# Redesigning a minibinder against a Bacteroidota Tudor domain-containing protein

The target, a Tudor domain-containing protein from unclassified Bacteroidota (possibly just one domain of it): MKKSILVILFIAFSAITFQSCKNNVNFKVGMTVAAKWTDNNYYLATITSINGDKYAVDYTDGSKGEVKATDLKVTNEKSELKAGNKVLAVWAGSKFYSGTIKEIKENGAVITWDDGTADSEVAFGKILKTE

The starting 85-residue minibinder: QSPEEILEEMLELVRRFLRAFYAGRAGESFAEEILRDIEELRRRYPVSDQEELEEALRKVTDPLSALKLLEAYIDEYERSVRRRQ

Backbone model:
């Protein structure tokens, strides 16, 4: 009996469903974001192109990546943040770390870090709320 | 010496400092030793210039923050290696 080649049939099922607009997250080229890296940590990046469900990003260290929308988070504006919010924020370099906002200041927020490192101020644009 | 071997030596350096710190063997110069090692690694294996890393190198004085800075440098180095692949 000859070997059979398994033909993988994929059925393109397109269901056009009306969903309410996804929150206010509308990713655009040039937007500054937190992008998940291959180590599952988030790093500061900029969206450079959008091709279907794939987002090309340039990380601030010159690295490049391609991720899905679920790997992206938009950083929060000052008006969206207040003391007591749980956050991800850039401590040094480009990596996001978890913490809590201690105090909102004019150009950033003072973060109490979950890992116990000394409180420090992080500029707006490098902070995002976590649920 | 390959980038992967260099990265593993950096990670072993972190492990040695972490073991010393949590065993209560960190001396008074612990943070200074870490900062000195970071500067030597940056000299031998440059990464992209990042203002926040350089500012932190000038300001960090406590052991735990020095360890975190070493890990931040290693993360930047690893990303630079993957950029070449």
């Amino acid at each position: 009996m000859k070997k059979s080649i398994l033909v993988i049939l994929f059925i393109a099922f397109s269901a056009i469903t009306f969903q309410s607009c996804k929150n206010n997250v509308n990713f655009k080229v040039g937007m500054t974001v937190a992008a998940k890296w291959t180590d599952n940590n988030y790093y500061l990046a900029t969206i450079t192109s959008i091709n279907g469900d794939k987002y090309a990003v340039d990380y601030t260290d010159g690295s490049k990546g391609e991720v899905k929308a679920t790997d992206l988070k938009v950083t929060n504006e000052k008006s969206e943040l207040k003391a007591g919010n749980k956050v991800l924020a850039v401590w040094a370099g480009s990596k996001f770390y978890s913490g809590t906002i201690k105090e909102i200041k004019e150009n950033g927020a003072v973060i109490t870090w979950d890992d116990g490192t000394a409180d420090s101020e992080v500029a707006f644009g490098k902070i995002l709320k976590t649920e | 010496q390959s980038p992967e071997e260099i990265l593993e030596e950096m990670l072993e350096l972190v492990r040695r400092f972490l073991r010393a710190f949590y065993a209560g063997r960190a001396g008074e110069s612990f943070a200074e030793e870490i900062l000195r090692d970071i500067e030597e690694l940056r000299r031998r294996y440059p990464v992209s210039d990042q203002e926040e890393l350089e500012e932190a190198l000038r300001k960090v004085t406590d052991p735990l923050s020095a360890l975190k800075l070493l890990e931040a440098y290693i993360d930047e180095y690893e990303r630079s290696v993957r950029r070449r692949q």

The binder's fourth helix spans two target patches. One includes Trp37, Tyr43 and Asp61; the other includes Trp91, Tyr97, Asp115 and Thr117. Its third helix sits by target Gly93 and Lys126.

Every structure and binding outcome here comes from a model rather than a measurement. Each candidate is built on, and compared with, the best design so far, which I call the template. Replacements are always in the binder.

## The Asp61 patch and its surroundings

First up is E52V+R79K+R83Y. Glu52 salt-bridges target Lys126, Arg79 lies against target Trp37 and Tyr43 while pairing with Asp61, and Arg83 rests on target Gly62 and Ser63. Predicted affinity is about unaltered, so the template stays. In a shifted pose, Val52 meets target Gly93, Tyr83 meets Ser63 and Lys64, and Lys79 keeps the aromatic contacts and salt bridge. Lysine plausibly stands in for arginine because both offer a long, positive side chain.

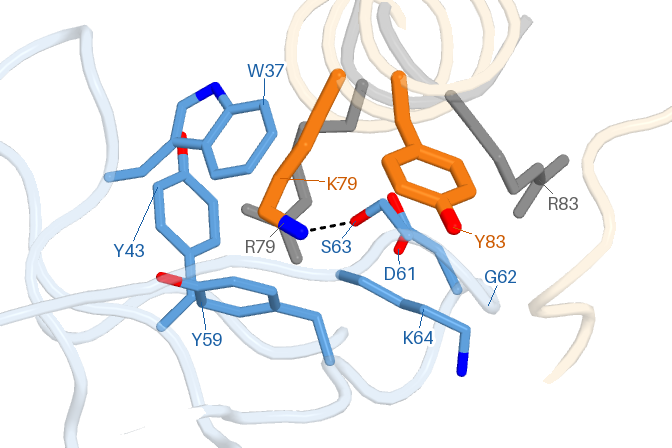
R79K+R83Y near target Trp37, Tyr43, Asp61 and Ser63, with old side chains gray, new ones orange and target residues blue. Dashes in these pictures mark polar contacts in a single prediction; the text follows the consensus of the predictions, so the two can differ.

Next is S65G+L69M+R83Y. Ser65 grazes target Trp91, Thr117 and Ala118, Leu69 leans on that tryptophan, and Arg83 lies over target Gly62 and Ser63. Here's the deal with this variant: it is predicted to bind far worse. The model cannot place it reliably. Glycine may loosen the helix, but no replacement is isolated.

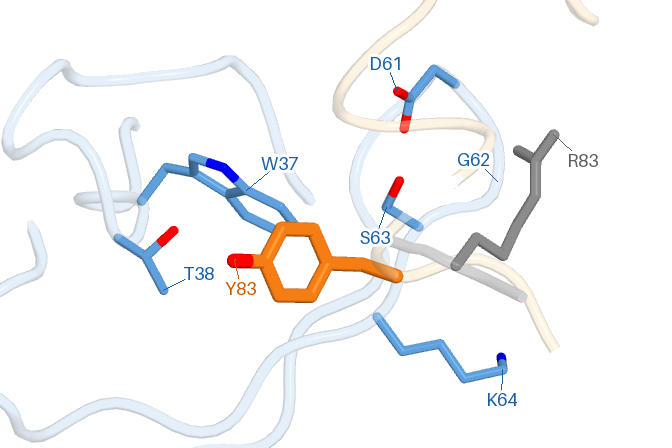
R83Y, laid onto the template's pose, near target Asp61, Gly62 and Ser63.

S65L+A72Y+R79W enlarges Ser65, at the edge of target Trp91, and Ala72, which just reaches target Tyr97. It also replaces Arg79, the partner of target Asp61. Swap these in and the binder ends up much weaker in the prediction. No dependable pose emerges; crowding and the missing positive charge are both plausible causes.

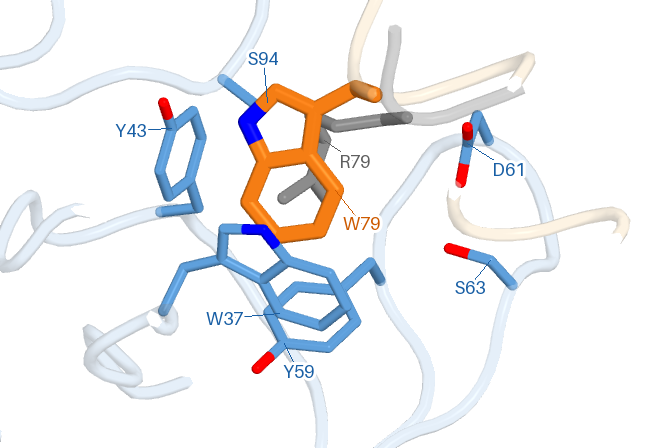
R79W among target Trp37, Tyr43, Tyr59 and Asp61.

L64M+S65L+R79Y changes Leu64, which sits on target Gly116 and Thr117, along with the lightly engaged Ser65 and the salt-bridging Arg79. Computed affinity is badly compromised, and the binding geometry is uncertain. Tyrosine cannot replace arginine's charge, though Leu65, shared with the previous candidate, is also suspect.

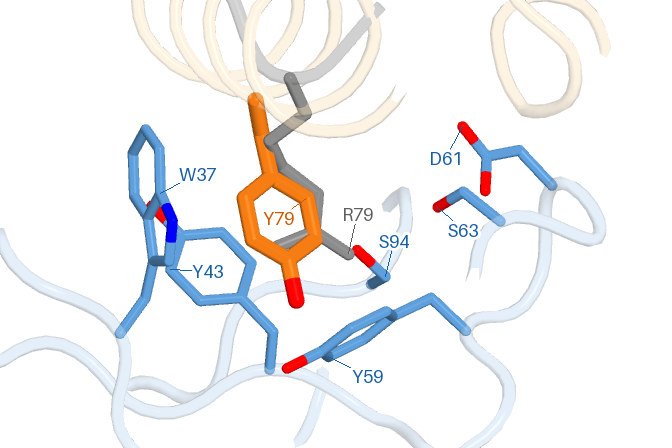
R79Y beside target Trp37, Tyr43 and Asp61.

In S48R+Q50R+R79Y, the outgoing Ser48 hydrogen-bonds to the backbone of target Asp61, Gln50 touches target Gly93, and Arg79 pairs with the Asp61 side chain. This variant is modelled to bind worse. Again no pose is trustworthy. Ser65 is intact this time, which strengthens the suspicion that position 79 needs its charge.

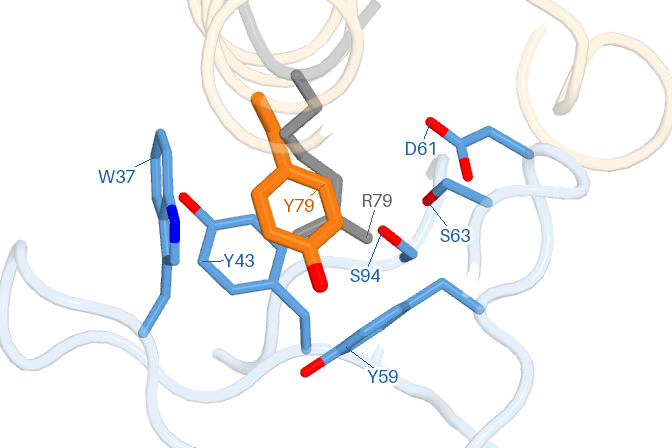
R79Y with target Trp37, Tyr43, Tyr59 and Asp61.

## Around Trp91 and the neighboring loops

A72V alone changes the fourth-helix alanine that only brushes target Tyr97. Swap it in and the binder ends up a far stronger predicted binder, so this becomes the template. Val72 now sits against target Trp91, and binder Arg83 gains a salt bridge to target Asp61, while hydrogen bonds to target Ser94 and Ser63 go. The likely explanation is that valine's extra methyl groups fill space beside the indole ring, burying nonpolar surface with little bulk.

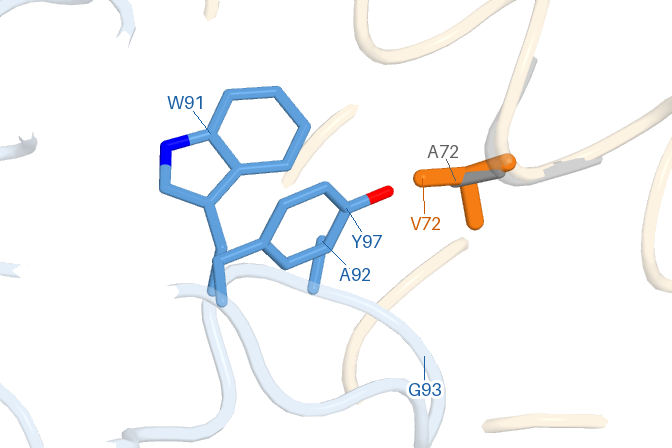
A72V next to target Trp91 and Tyr97.

R19E+L64R+E76Y replaces Arg19, which has no lasting target contact, Leu64 on target Gly116 and Thr117, and Glu76, which is near the like-charged target Asp61. Predicted affinity is severely compromised. Arg64 keeps the loop contacts and hydrogen-bonds to the backbone of target Asp115, but Tyr76 finds no stable partner. The pose moves, and binder Glu52 loses target Lys126. These contacts don't single out a cause.

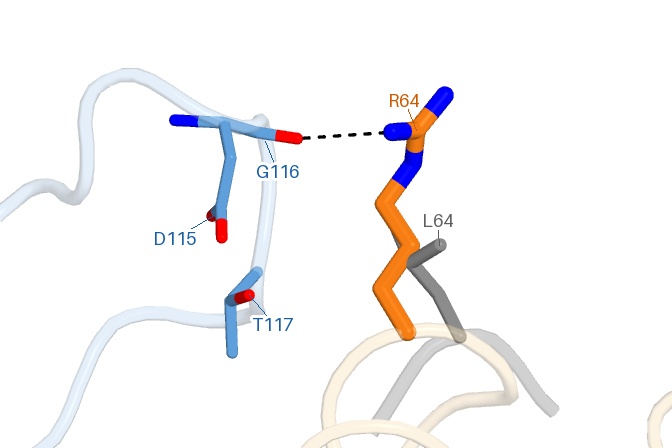
L64R against target Asp115, Gly116 and Thr117.

S48A+A56V+V72A changes Ser48, bonded to the target Asp61 backbone, Ala56, which skims target Ala92, and Val72 on target Trp91. The deal here: the model expects much worse binding. It settles on no clear pose. Undoing a replacement that helped by itself is probably a large part of the reason.

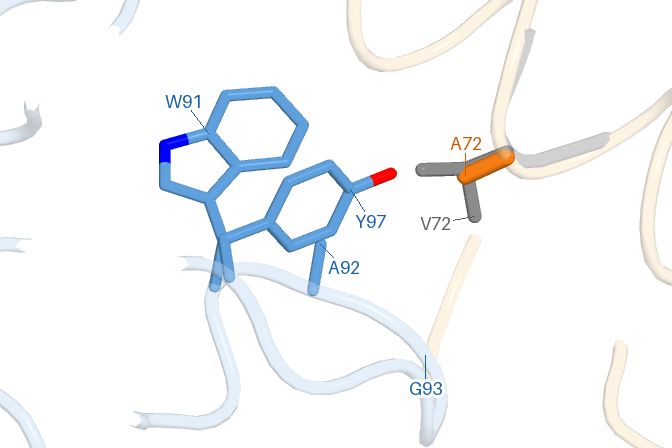
V72A, laid onto the template's pose, near target Trp91 and Tyr97.

E52Q+L53Y+L69M replaces Glu52, paired with target Lys126, Leu53, which has no consistent target contact, and Leu69 on target Trp91. With these in, the binder ends up stronger in the model, and all three join the template. Gln52 lies on target Gly93, Met69 stays on Trp91, and Tyr53 remains unengaged.

The pose shifts so that binder Glu55 touches target Ala92 and hydrogen-bonds to the Gly93 backbone, while binder Ala56 reaches target Trp91. Binder Ser48 loses its hydrogen bond. Releasing the salt bridge may let the third helix settle onto this loop, although the replacements share the credit.

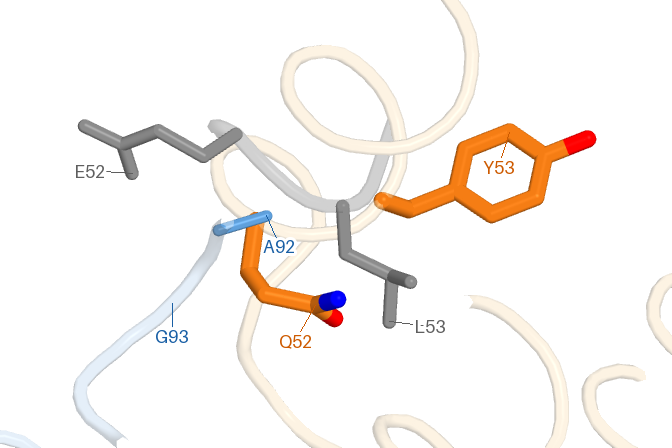
E52Q+L53Y by target Ala92 and Gly93, with the old binder laid onto the new pose.

T61K+M69W+R83H changes binder Thr61, which hardly reaches target Ala118, Met69 on target Trp91, and Arg83, which salt-bridges and hydrogen-bonds to target Asp61. Modelled affinity is heavily compromised, with no reliable pose. Tryptophan may be too bulky at 69, and mostly neutral histidine is probably a poor substitute for arginine.

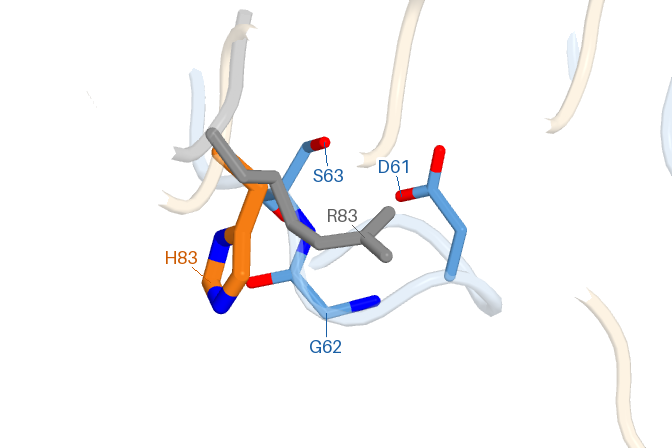
R83H near target Asp61, Gly62 and Ser63.

## The Tyr43 edge and the Gly93 loop

D75V is a single replacement. Asp75 lies against target Tyr43 and hydrogen-bonds to it, close to the like-charged target Asp39. So here's the deal with D75V: it is predicted to bind far worse. Val75 still touches the tyrosine but cannot make the hydrogen bond. The binder shifts, taking Gln52 and Glu55 off the target's Gly93 loop. That bond apparently matters more than relieving the charge repulsion, perhaps because it helps set the pose.

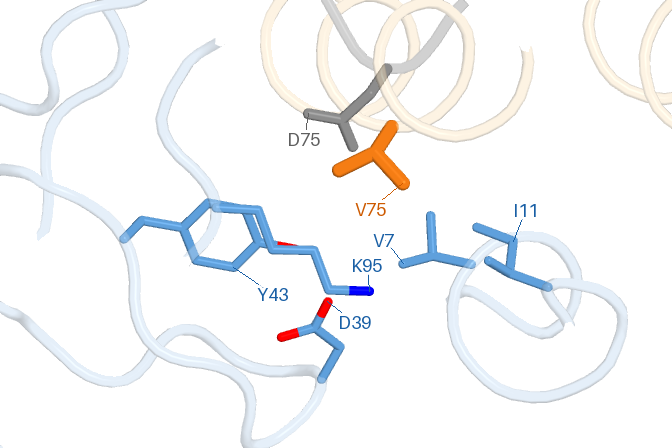
D75V near target Asp39, Tyr43 and Lys95.

E32Q+S48A+Q52E changes Glu32 and Ser48, neither now in regular contact with the target, plus Gln52 on target Gly93. Make these swaps and the computed binding ends up much weaker. Ala48 only grazes target Asp61. Glu52 regains target Lys126, but binder Glu55 and Ala56 lose their hold on the Trp91–Gly93 stretch. The salt bridge seems to draw the helix into a poorer position.

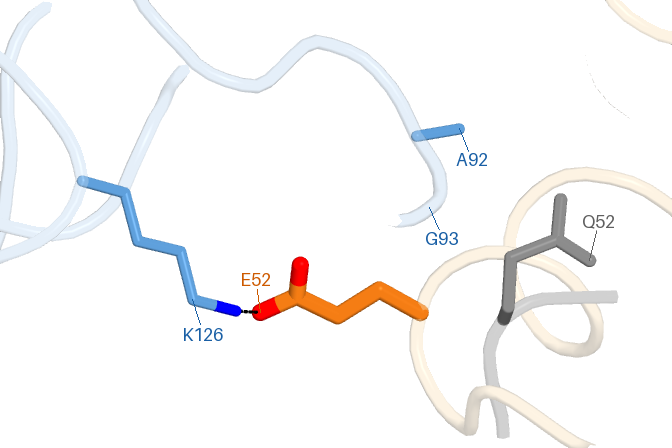
Q52E with target Ala92, Gly93 and Lys126.

Q52E+A56V+D75V replaces the residues resting on target Gly93, Trp91 and Tyr43, respectively. Predicted affinity is sharply compromised. Glu52 pairs with target Lys126, Val56 meets Ala92 instead of Trp91, and Val75 touches Tyr43 without a hydrogen bond. Binder Glu55 and Lys59 lose backbone hydrogen bonds to the target loop. D75V is costly by itself, so Val56 is hard to judge.

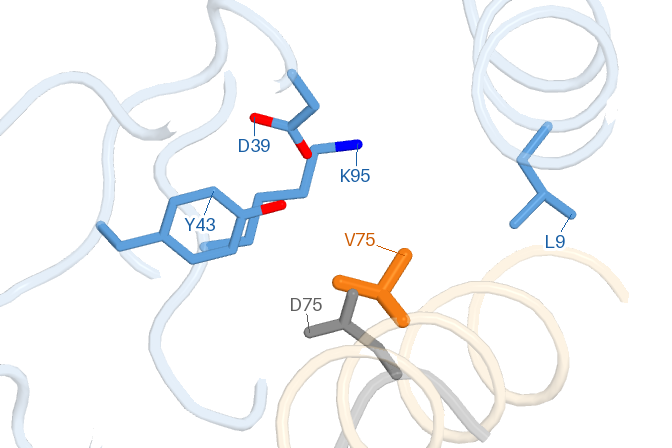
D75V beside target Asp39, Tyr43 and Lys95.

E55M+E71Q+R79E changes Glu55, bonded to the target Gly93 backbone, Glu71, paired with target Lys95, and Arg79, paired with target Asp61. This variant is expected to bind the target far worse, and its placement is unresolved. Each replacement gives up a polar partnership, and Glu79 would probably repel the aspartate as well.

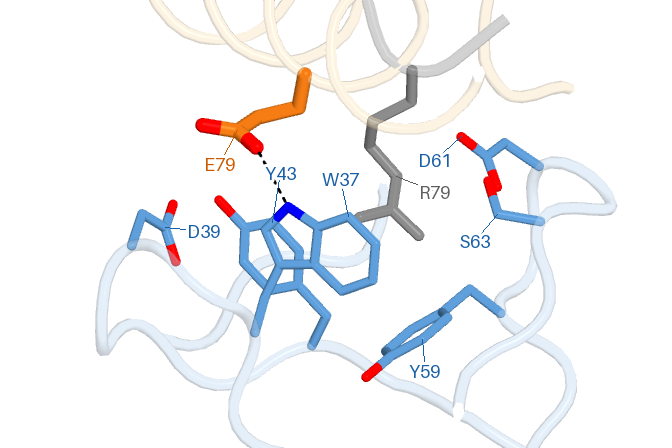
R79E among target Trp37, Asp39, Tyr43 and Asp61.

R42M+Q52E+M69L changes Arg42, which makes no persistent target contact, Gln52 on target Gly93, and Met69 on target Trp91. Swap these in and the prediction is a much weaker binder. Met42 stays unengaged and Leu69 still touches the tryptophan. Glu52 returns to target Lys126, and binder Glu55 and Ala56 again lose their loop contacts. Binder Tyr53 now reaches target Gly93, evidently without compensating. The repeated shift points toward Glu52.

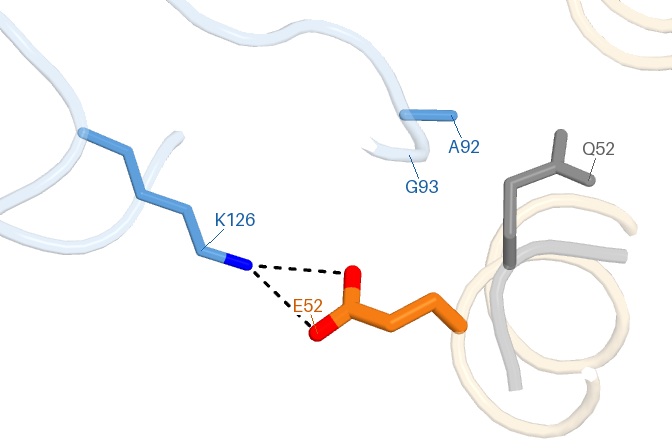
Q52E near target Ala92, Gly93 and Lys126.

E32Q+Q52E+D75V combines a change at the unengaged Glu32 with changes at Gln52, on target Gly93, and Asp75, bonded to target Tyr43. Computed affinity is greatly compromised. Gln32 finds no partner, Glu52 pairs with target Lys126, and Val75 keeps only nonpolar contact with Tyr43. Binder Glu55 and Ala56 slip away from their loop contacts, consistent with the earlier Glu52 variants.

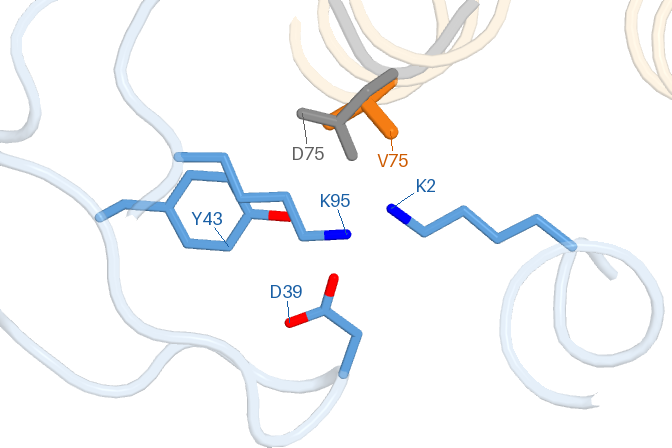
D75V with target Asp39, Tyr43 and Lys95.

T61F+L67Y+D75E enlarges binder Thr61, at the fringe of target Ala118, Leu67, which has no sustained target contact, and Asp75 on target Tyr43. Here's the deal: the model has it binding far worse. There is no credible pose to inspect. Glutamate keeps the charge but may be too long for the hydrogen bond, and either new ring could be disruptive.

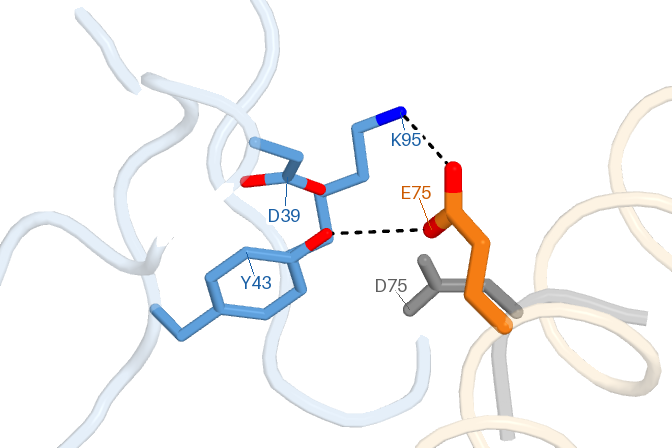
D75E near target Asp39, Tyr43 and Lys95.

## What this target wants from a binder

The best design is E52Q+L53Y+L69M+A72V, predicted to bind far better than the start, with a confidently modelled interface: QSPEEILEEMLELVRRFLRAFYAGRAGESFAEEILRDIEELRRRYPVSDQEQYEEALRKVTDPLSALKMLEVYIDEYERSVRRRQ

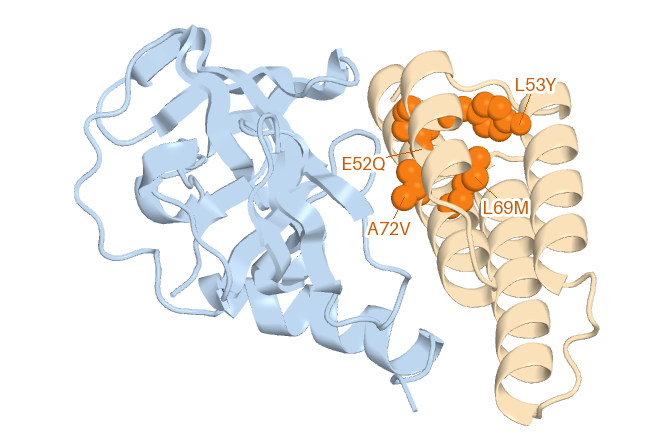
The whole final complex, with the target pale blue, the binder pale orange and side chains that differ from the start as orange spheres.

The predictions favor a close, mostly nonpolar fit around target Trp91, made by binder Ala56, Met69, Val72 and the stems of Lys59 and Lys68. Valine at 72 has the clearest support, since it helps alone. Candidates with large aromatics at 69 or 72 fare poorly, though always alongside other replacements.

On the third helix, they favor neutral Gln52, with Glu55 and Lys59 hydrogen-bonding to the target's loop backbone. Tyr53 comes along without an evident contact role. On the fourth helix, they favor Asp75 bonded to target Tyr43 and long positive side chains at 79 and 83 facing target Asp61. Binder Lys68 and Glu71 add salt bridges to target Asp115 and Lys95, and Leu64 covers target Thr117.

They argue against valine at 75 and, less directly, against aromatic or acidic residues at 79, glycine or leucine at 65, and restoring Glu52. That glutamate's salt bridge looks attractive, but in these models it repeatedly comes at the expense of the fit along target Trp91 to Gly93.